# Tuning a minibinder against a Sphingobacteriaceae thioredoxin

The target is a thiol-disulfide isomerase, or thioredoxin, from Sphingobacteriaceae.

Target sequence: MSRFADLKLATEYAKAIQLSIGKTLDFTQTDDKGNEFKLSSLKGKYVLVDFWASWCVPCRAENPNLLKAYHALKDKKFEIVGISLDETKASWLKAVAYDGMPWVQVSDLKGFKNDVAVKFGITAIPQNVLINPEGVIIAKNLRGEDVLNQLSASVK

Starting minibinder sequence: MSKLTVKFIDFEDGFGLFIYRDGEIIDYFFYNPESGEIYVSLLENGLAHPAVADTAEDKEEAIEIAKEYVEFLEEQ

Co-folded model of the target and the binder:
Amino acid sequence: MSRFADLKLATEYAKAIQLSIGKTLDFTQTDDKGNEFKLSSLKGKYVLVDFWASWCVPCRAENPNLLKAYHALKDKKFEIVGISLDETKASWLKAVAYDGMPWVQVSDLKGFKNDVAVKFGITAIPQNVLINPEGVIIAKNLRGEDVLNQLSASVK
Amino acid sequence: MSKLTVKFIDFEDGFGLFIYRDGEIIDYFFYNPESGEIYVSLLENGLAHPAVADTAEDKEEAIEIAKEYVEFLEEQ
């Protein structure tokens, strides 16, 4: 008997705001130091908002590309914010340390019931959006060379 | 019967697999040796709800569970 027979995709009945180009993105969630973080505190900057988790193999494999972009743009009006869908703080913070992610990290440790993920209908990861200095989504799902190329074209 | 291929990725805090069918990614497998937890993401039509699928006491057991999971996916 397969030990995997009970794995099922579950679709929550949540009302969701689609992450669409042109929509405004804002949220508040606790950072990895226990402080409240508000995305609006980064108005005036381009922000790549990255939904990930320690158990998300493709998220982890993309981190070197994000790290390259972060360092290439560190002297610009640019930030990265990671929203973790981990359920334990230990797994979350060890992955941050092992992957060398120096940017803002937030989570409420609720997995896919993470309040931001639910609000914006995130049911699979990785996903990311790029917001402009006014908080408007201007790109989605930037990966690999596209991450640095599109960020370099946009960030001033 | 579709054959699956896997790509092994070593992380300092565990290991992962990319699981492919006909060159397209269909699932992932992650083992965390500190918690013993195994996570999978069964993708269907772009929808996934990753969950703890199993636990393993060490990497050798996790590799065996990974082989069983690939066989399970091949039977789908």

Every structure and binding outcome described here is a computational prediction rather than a measurement.

## 1. Ala51→Glu

The first variant carries Ala51→Glu in the binder's fifth strand, and it is predicted to bind better than the starting design. The starting design cannot be placed reliably on the target, so there are no old contacts to compare. Glu51 lightly brushes target Leu7 and Lys8. A longer, acidic side chain may suit a spot beside a lysine, though such faint contact is thin evidence. This variant becomes the incumbent, the design to beat.

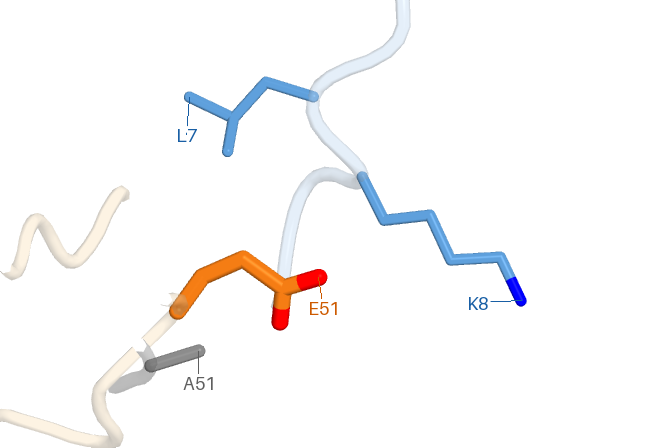
Ala51→Glu, with the old side chain in gray, the new one in orange, and target Leu7 and Lys8 in blue. Only one of the repeated predictions is pictured each time, with dashes for its possible hydrogen bonds; the text counts only contacts that most of the models share.

## 2. Glu12→Gly

With Glu12→Gly in a binder loop, predicted binding is improved. Glu12 rests against target Tyr98, whereas glycine only grazes it. Elsewhere, binder Leu43 loses contact with target Tyr13, and binder Leu47 with target Pro126. These losses do not explain the gain, though glycine's flexibility may let the loop settle more comfortably. Gly12 is carried forward.

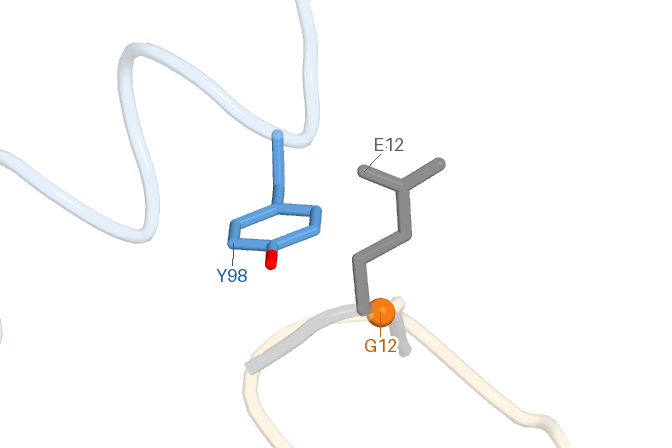
Glu12→Gly beside target Tyr98.

## 3. Val6→Ile

Val6→Ile, in the first strand, leaves predicted binding essentially unchanged. Neither side chain keeps a lasting hold on the target, so the extra carbon has little to offer the interface directly. Binder His49 picks up a contact with target Tyr13, without evident benefit. The incumbent keeps Val6.

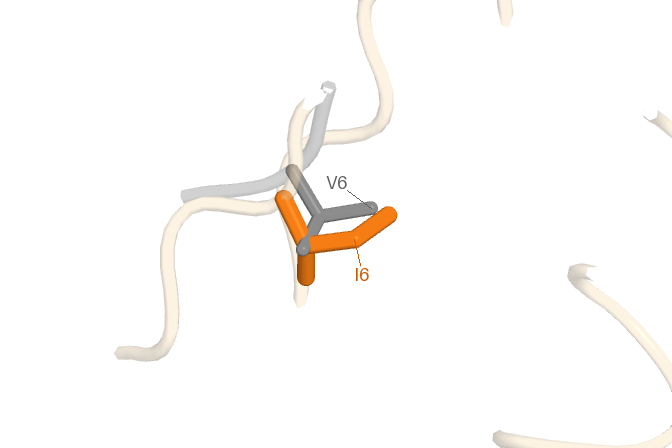
Val6→Ile, with no target residue near enough to show.

## 4. Leu17→Ala, Asp27→Asn and Leu47→Met

This variant combines Leu17→Ala in the second strand, Asp27→Asn in the third and Leu47→Met in a loop. It is predicted to bind far better. Where Leu47 lies against target Ala124, Met47 also reaches Ile125 and Gln127, suggesting that a long, flexible side chain fits this surface well. Position 17 skims target Val57 both before and after, and Asn27 gains a faint contact with target Leu9.

The region around target Tyr98 also rearranges. Binder Asp10 now hydrogen-bonds to it, and binder Phe11 meets it while leaving target Val57. Binder Asp13 gives up both that tyrosine and a salt bridge to target Arg60. No single mutation can take the credit, and all three enter the incumbent.

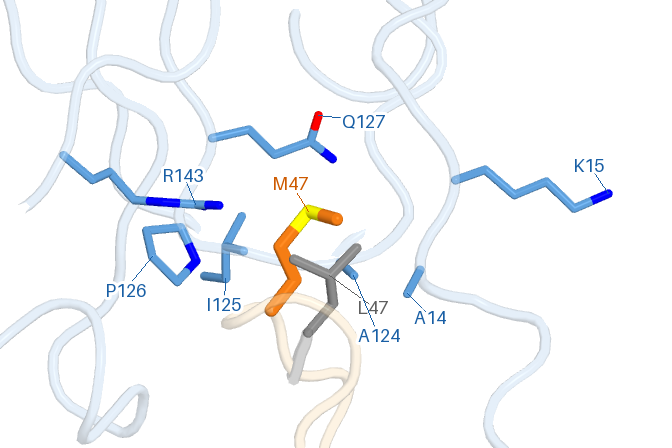
Leu47→Met among target residues including Ala124, Ile125, Pro126 and Gln127.

## 5. Phe29→Tyr, Tyr39→Met and Met47→Asp

Phe29→Tyr in the third strand, Tyr39→Met in the fourth and the loop mutation Met47→Asp together give a variant that is far inferior by the score. Position 29 still grazes target Val57, and position 39 still leans on target Trp55. Asp47, however, loses methionine's hold on target Ala124, Ile125 and Gln127. Hydrogen bonds from binder Tyr28 to target Trp55 and from binder Asn45 to target Arg143 also vanish. A short, charged side chain on a largely nonpolar patch is a plausible cause, but it is not tested alone. The incumbent stands.

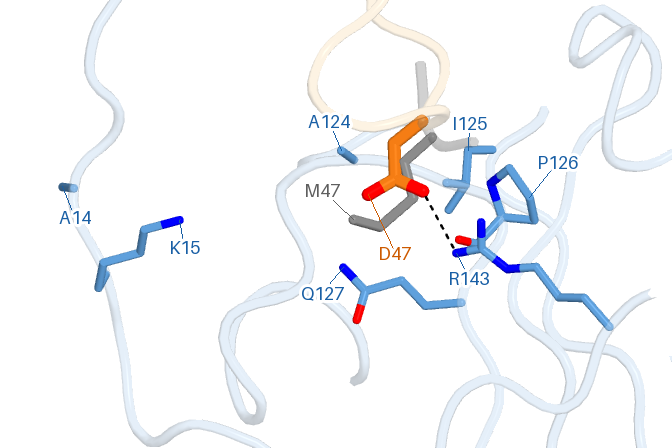
Met47→Asp with the target surface around Ala124, Ile125 and Gln127.

## 6. His49→Met

Predicted binding is sharply reduced by His49→Met, in the same binder loop. Histidine sits against target Tyr13 and Phe112 and hydrogen-bonds to the backbone of target Thr123. Methionine keeps Tyr13, adding a backbone hydrogen bond to it and a contact with target Ala10, but lets go of Phe112 and Thr123. The site seems to favor a compact ring with polar nitrogens, so His49 stays.

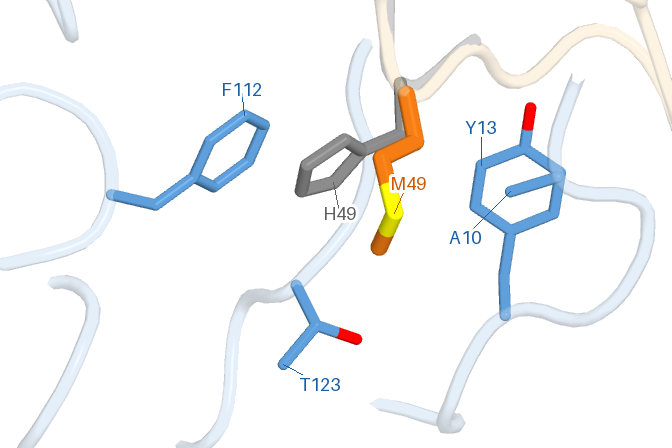
His49→Met with target Ala10, Tyr13, Phe112 and Thr123.

## 7. Val40→Met, Ile65→Leu and Tyr69→Met

Here Val40→Met in the fourth strand joins Ile65→Leu and Tyr69→Met in the helix, and the variant is predicted to bind much worse. In the incumbent, Val40 meets target Leu7, Ile65 meets target Arg3 and Phe4, and Tyr69 meets target Phe4 and Leu7. None of the replacements maintains a contact, and the hydrogen bonds to target Trp55 and Arg143 disappear too. The new side chains are all hydrophobic, which suggests that shape matters along the target's N-terminal segment. Their separate effects are unknown, and none is kept.

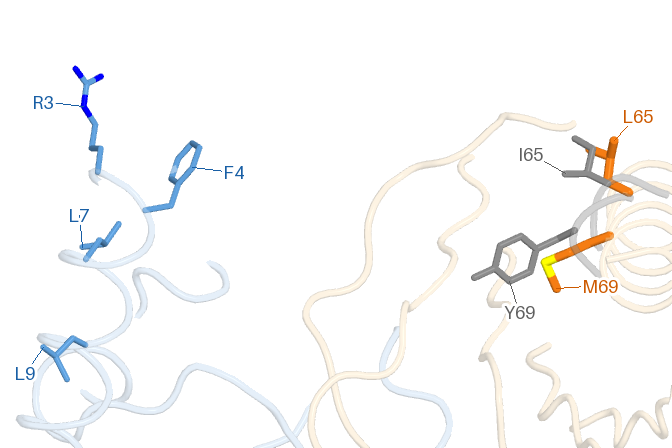
Tyr69→Met and Ile65→Leu near target Arg3, Phe4, Leu7 and Leu9.

## 8. Tyr31→Phe

Tyr31→Phe removes a hydroxyl from the third strand and comes out about level with the incumbent. Neither ring engages the target consistently. Binder Asp10 loses a hydrogen bond to target Tyr98, apparently at little cost. Tyr31 remains.

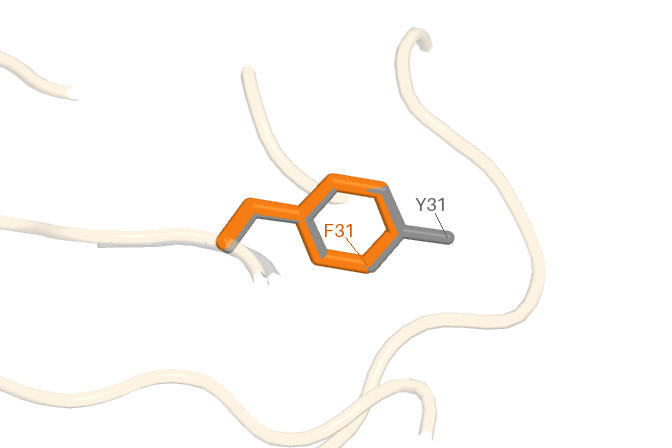
Tyr31→Phe, with no target residue close enough to draw.

## 9. Phe18→Tyr

Adding a hydroxyl in the second strand, through Phe18→Tyr, makes the design inferior by the score. Both rings cover target Val57, Pro58 and Ala61, so the contacts alone do not account for the drop. One reading is that this nonpolar patch offers the hydroxyl little in return for the water it must shed. The incumbent retains Phe18.

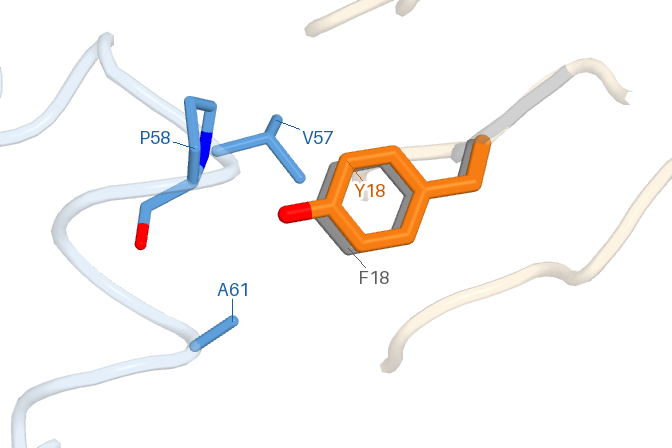
Phe18→Tyr against target Val57, Pro58 and Ala61.

## 10. Tyr28→Ile

The third-strand mutation Tyr28→Ile greatly reduces predicted binding. Tyr28 spreads its ring over target Trp55, Val57 and Pro58 and hydrogen-bonds to the Trp55 backbone. With isoleucine, the binder no longer has a dependable placement on the target. The shorter, branched side chain offers neither a flat face nor a hydroxyl, so the mutation probably removes an anchor. It is discarded.

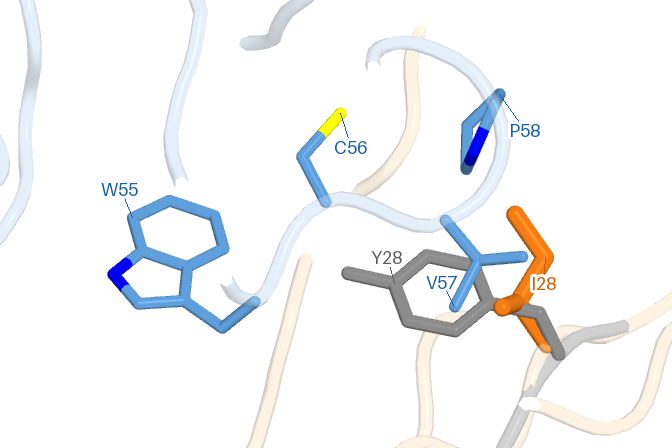
Tyr28→Ile, overlaid on the incumbent's pose, with target Trp55, Cys56, Val57 and Pro58.

## 11. Leu42→Tyr

After Leu42→Tyr in the fourth strand, predicted binding is about the same. Leucine contacts target Leu9, and tyrosine extends that reach to target Thr11. There appears to be room for a ring, but the added contact brings no clear advantage, and Leu42 stays.

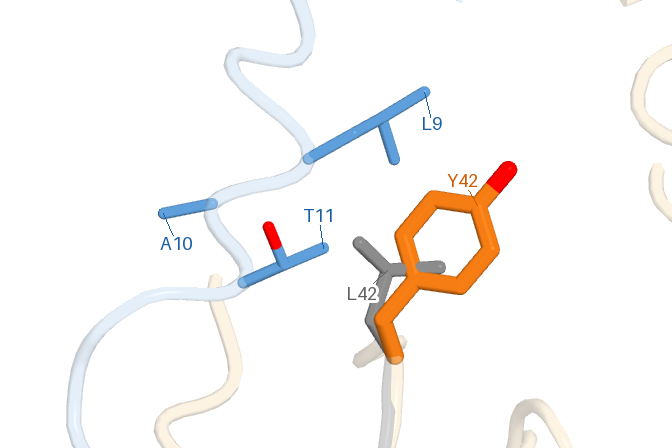
Leu42→Tyr alongside target Leu9, Ala10 and Thr11.

## 12. Ile9→Val, Tyr28→Arg and Tyr39→Phe

A variant with Ile9→Val, Tyr28→Arg and Tyr39→Phe, in the first, third and fourth strands, is predicted to bind far worse. Beforehand, binder Ile9 only skims target Val57 and binder Tyr39 rests on target Trp55, while Tyr28 both covers that patch and hydrogen-bonds to it. Afterward, the binder's position is too uncertain to read contacts from. Losing Tyr28 is the leading suspect, since isoleucine there has the same effect alone, but the other mutations may contribute. None is carried forward.

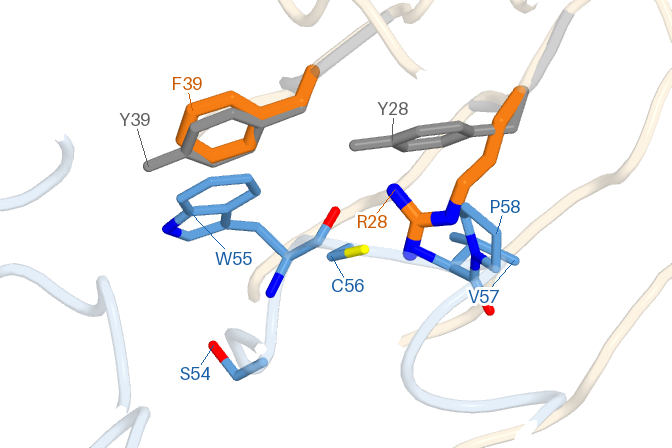
Tyr28→Arg and Tyr39→Phe, overlaid on the incumbent's pose, with target Ser54 through Pro58.

## 13. Phe72→Asp

Phe72→Asp, late in the binder's helix, is far inferior by the score. The phenylalanine lies against target Ser2 and Phe4, while aspartate finds no stable partner. Binder Leu42, His49 and Glu51 also lose contact with target Leu9, Tyr13 and Leu7, respectively. Replacing an aromatic surface with a small charged group seems to loosen the hold along the target's N-terminal stretch. Phe72 is retained.

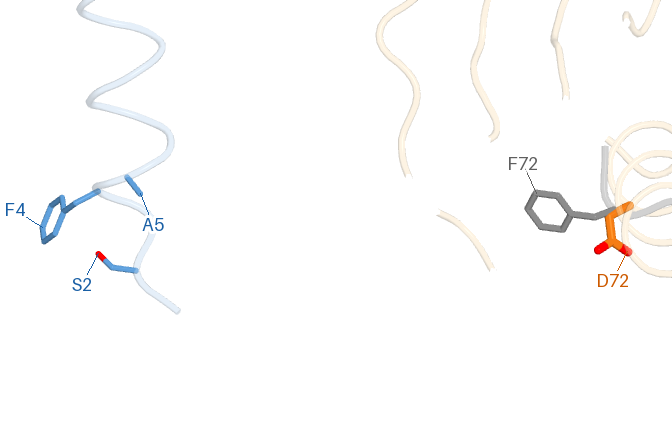
Phe72→Asp next to target Ser2, Phe4 and Ala5.

## 14. Leu42→Phe

Back in the fourth strand, Leu42→Phe is predicted to bind about as well as the incumbent. Phe42 keeps target Leu9, adds target Thr11 and forms a backbone hydrogen bond to target Tyr13. Binder Phe72 also reaches Leu9. As with tyrosine, the extra contacts do not translate into a better prediction, so the incumbent keeps leucine.

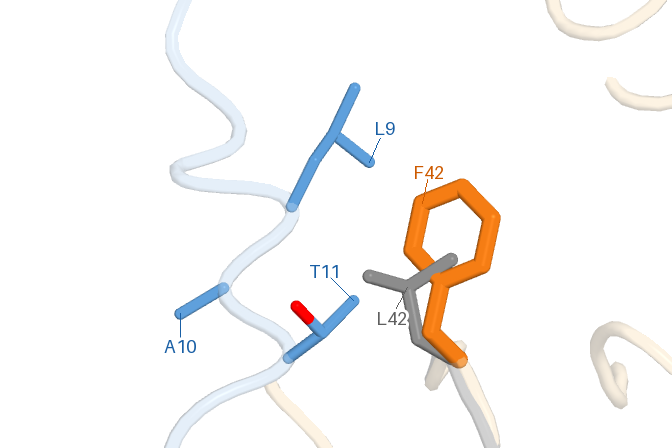
Leu42→Phe alongside target Leu9, Ala10 and Thr11.

## 15. Glu68→His

With Glu68→His in the helix, predicted binding is strongly reduced. Glu68 forms a salt bridge with target Arg3 and leans against target Phe4, and histidine does neither. Binder Val40, Leu42 and His49 also part from target Leu7, Leu9 and Tyr13, respectively. The charge pair likely helps position the target's N-terminus in a way that a mostly neutral ring cannot. Glu68 stays.

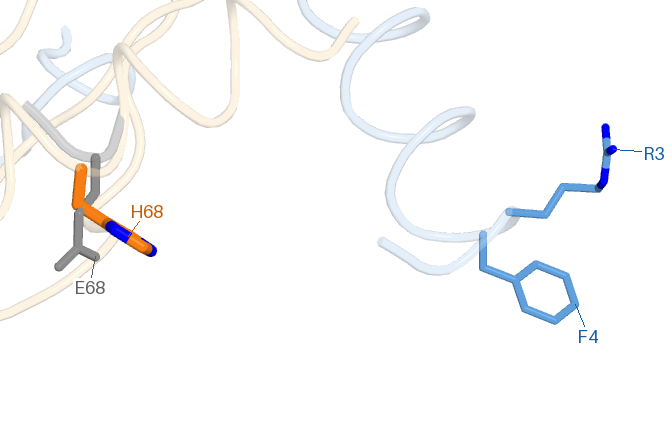
Glu68→His with target Arg3 and Phe4.

## 16. Tyr39→Leu

Tyr39→Leu, in the fourth strand, makes no appreciable difference to predicted binding. Leucine takes over tyrosine's contact with target Trp55, although binder Asn32 loses its hydrogen bond to target Ser91. A nonpolar surface seems sufficient here, with or without a ring. The incumbent is unchanged.

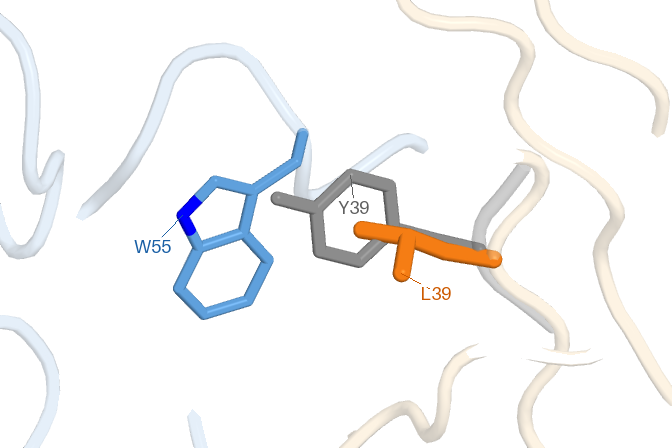
Tyr39→Leu beside target Trp55.

## 17. Met47→Leu, His49→Trp and Glu68→Ala

Combining the loop mutations Met47→Leu and His49→Trp with Glu68→Ala in the helix yields a variant predicted to bind much worse. The binder shifts on the target. Leu47 leaves target Ala124, Ile125 and Gln127 and merely brushes target Arg3. Trp49 meets target Met1 in place of histidine's partners, and Ala68 cannot form the salt bridge. Binder Tyr28 loses its hydrogen bond to target Trp55, and binder Tyr39 and Val40 lose contacts too. The result fits the earlier sensitivity at positions 49 and 68, though the blame cannot be divided. All three mutations are dropped.

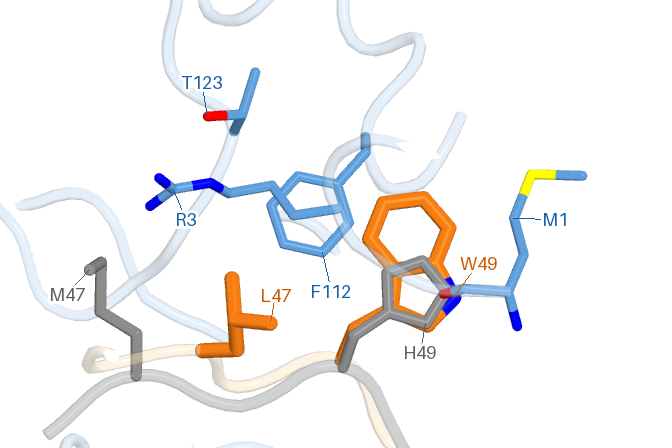
Met47→Leu and His49→Trp, with the old binder overlaid on the new pose, and target Met1, Arg3, Phe112 and Thr123.

## What the target wants from a binder

The best design overall is variant 4, which carries Glu12→Gly, Leu17→Ala, Asp27→Asn, Leu47→Met and Ala51→Glu. It is predicted to bind far better than the start, and its interface is modelled with confidence.

Final sequence: MSKLTVKFIDFGDGFGAFIYRDGEIINYFFYNPESGEIYVSLLENGMAHPEVADTAEDKEEAIEIAKEYVEFLEEQ

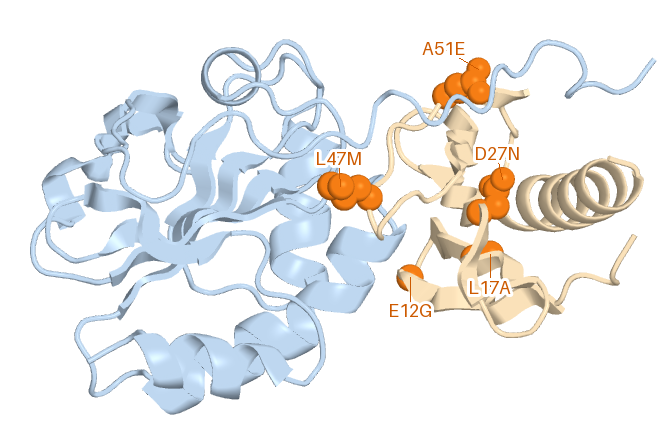
The final complex, with the target in pale blue, the binder in pale orange and the side chains that differ from the start as orange spheres.

Around target Trp55, Val57 and Pro58, the predictions favor aromatic cover. Binder Tyr28 supplies a ring and a hydrogen bond to the target backbone, while position 18 does better with phenylalanine than with tyrosine.

Near target Phe112 and Thr123 through Gln127, they favor the polar ring of binder His49 and probably a flexible, nonpolar Met47, although position 47 is only ever changed alongside others.

Along the target's N-terminal segment, they favor an acidic binder Glu68 opposite target Arg3, an aromatic Phe72 against target Phe4, and Glu51, which in the final model hydrogen-bonds to the backbone of target Lys8 and Leu9. Binder Val40, Ile65 and Tyr69 provide a hydrophobic surface that appears to matter as a group. Beside target Tyr98, glycine is preferred to glutamate at binder position 12.

The predictions argue against replacing the rings at binder positions 28, 49 and 72, removing the charge at 68, or assuming that hydrophobic side chains are interchangeable. Ile6, Phe31, Leu39 and an aromatic ring at binder position 42 are each tolerated, but bring no predicted gain.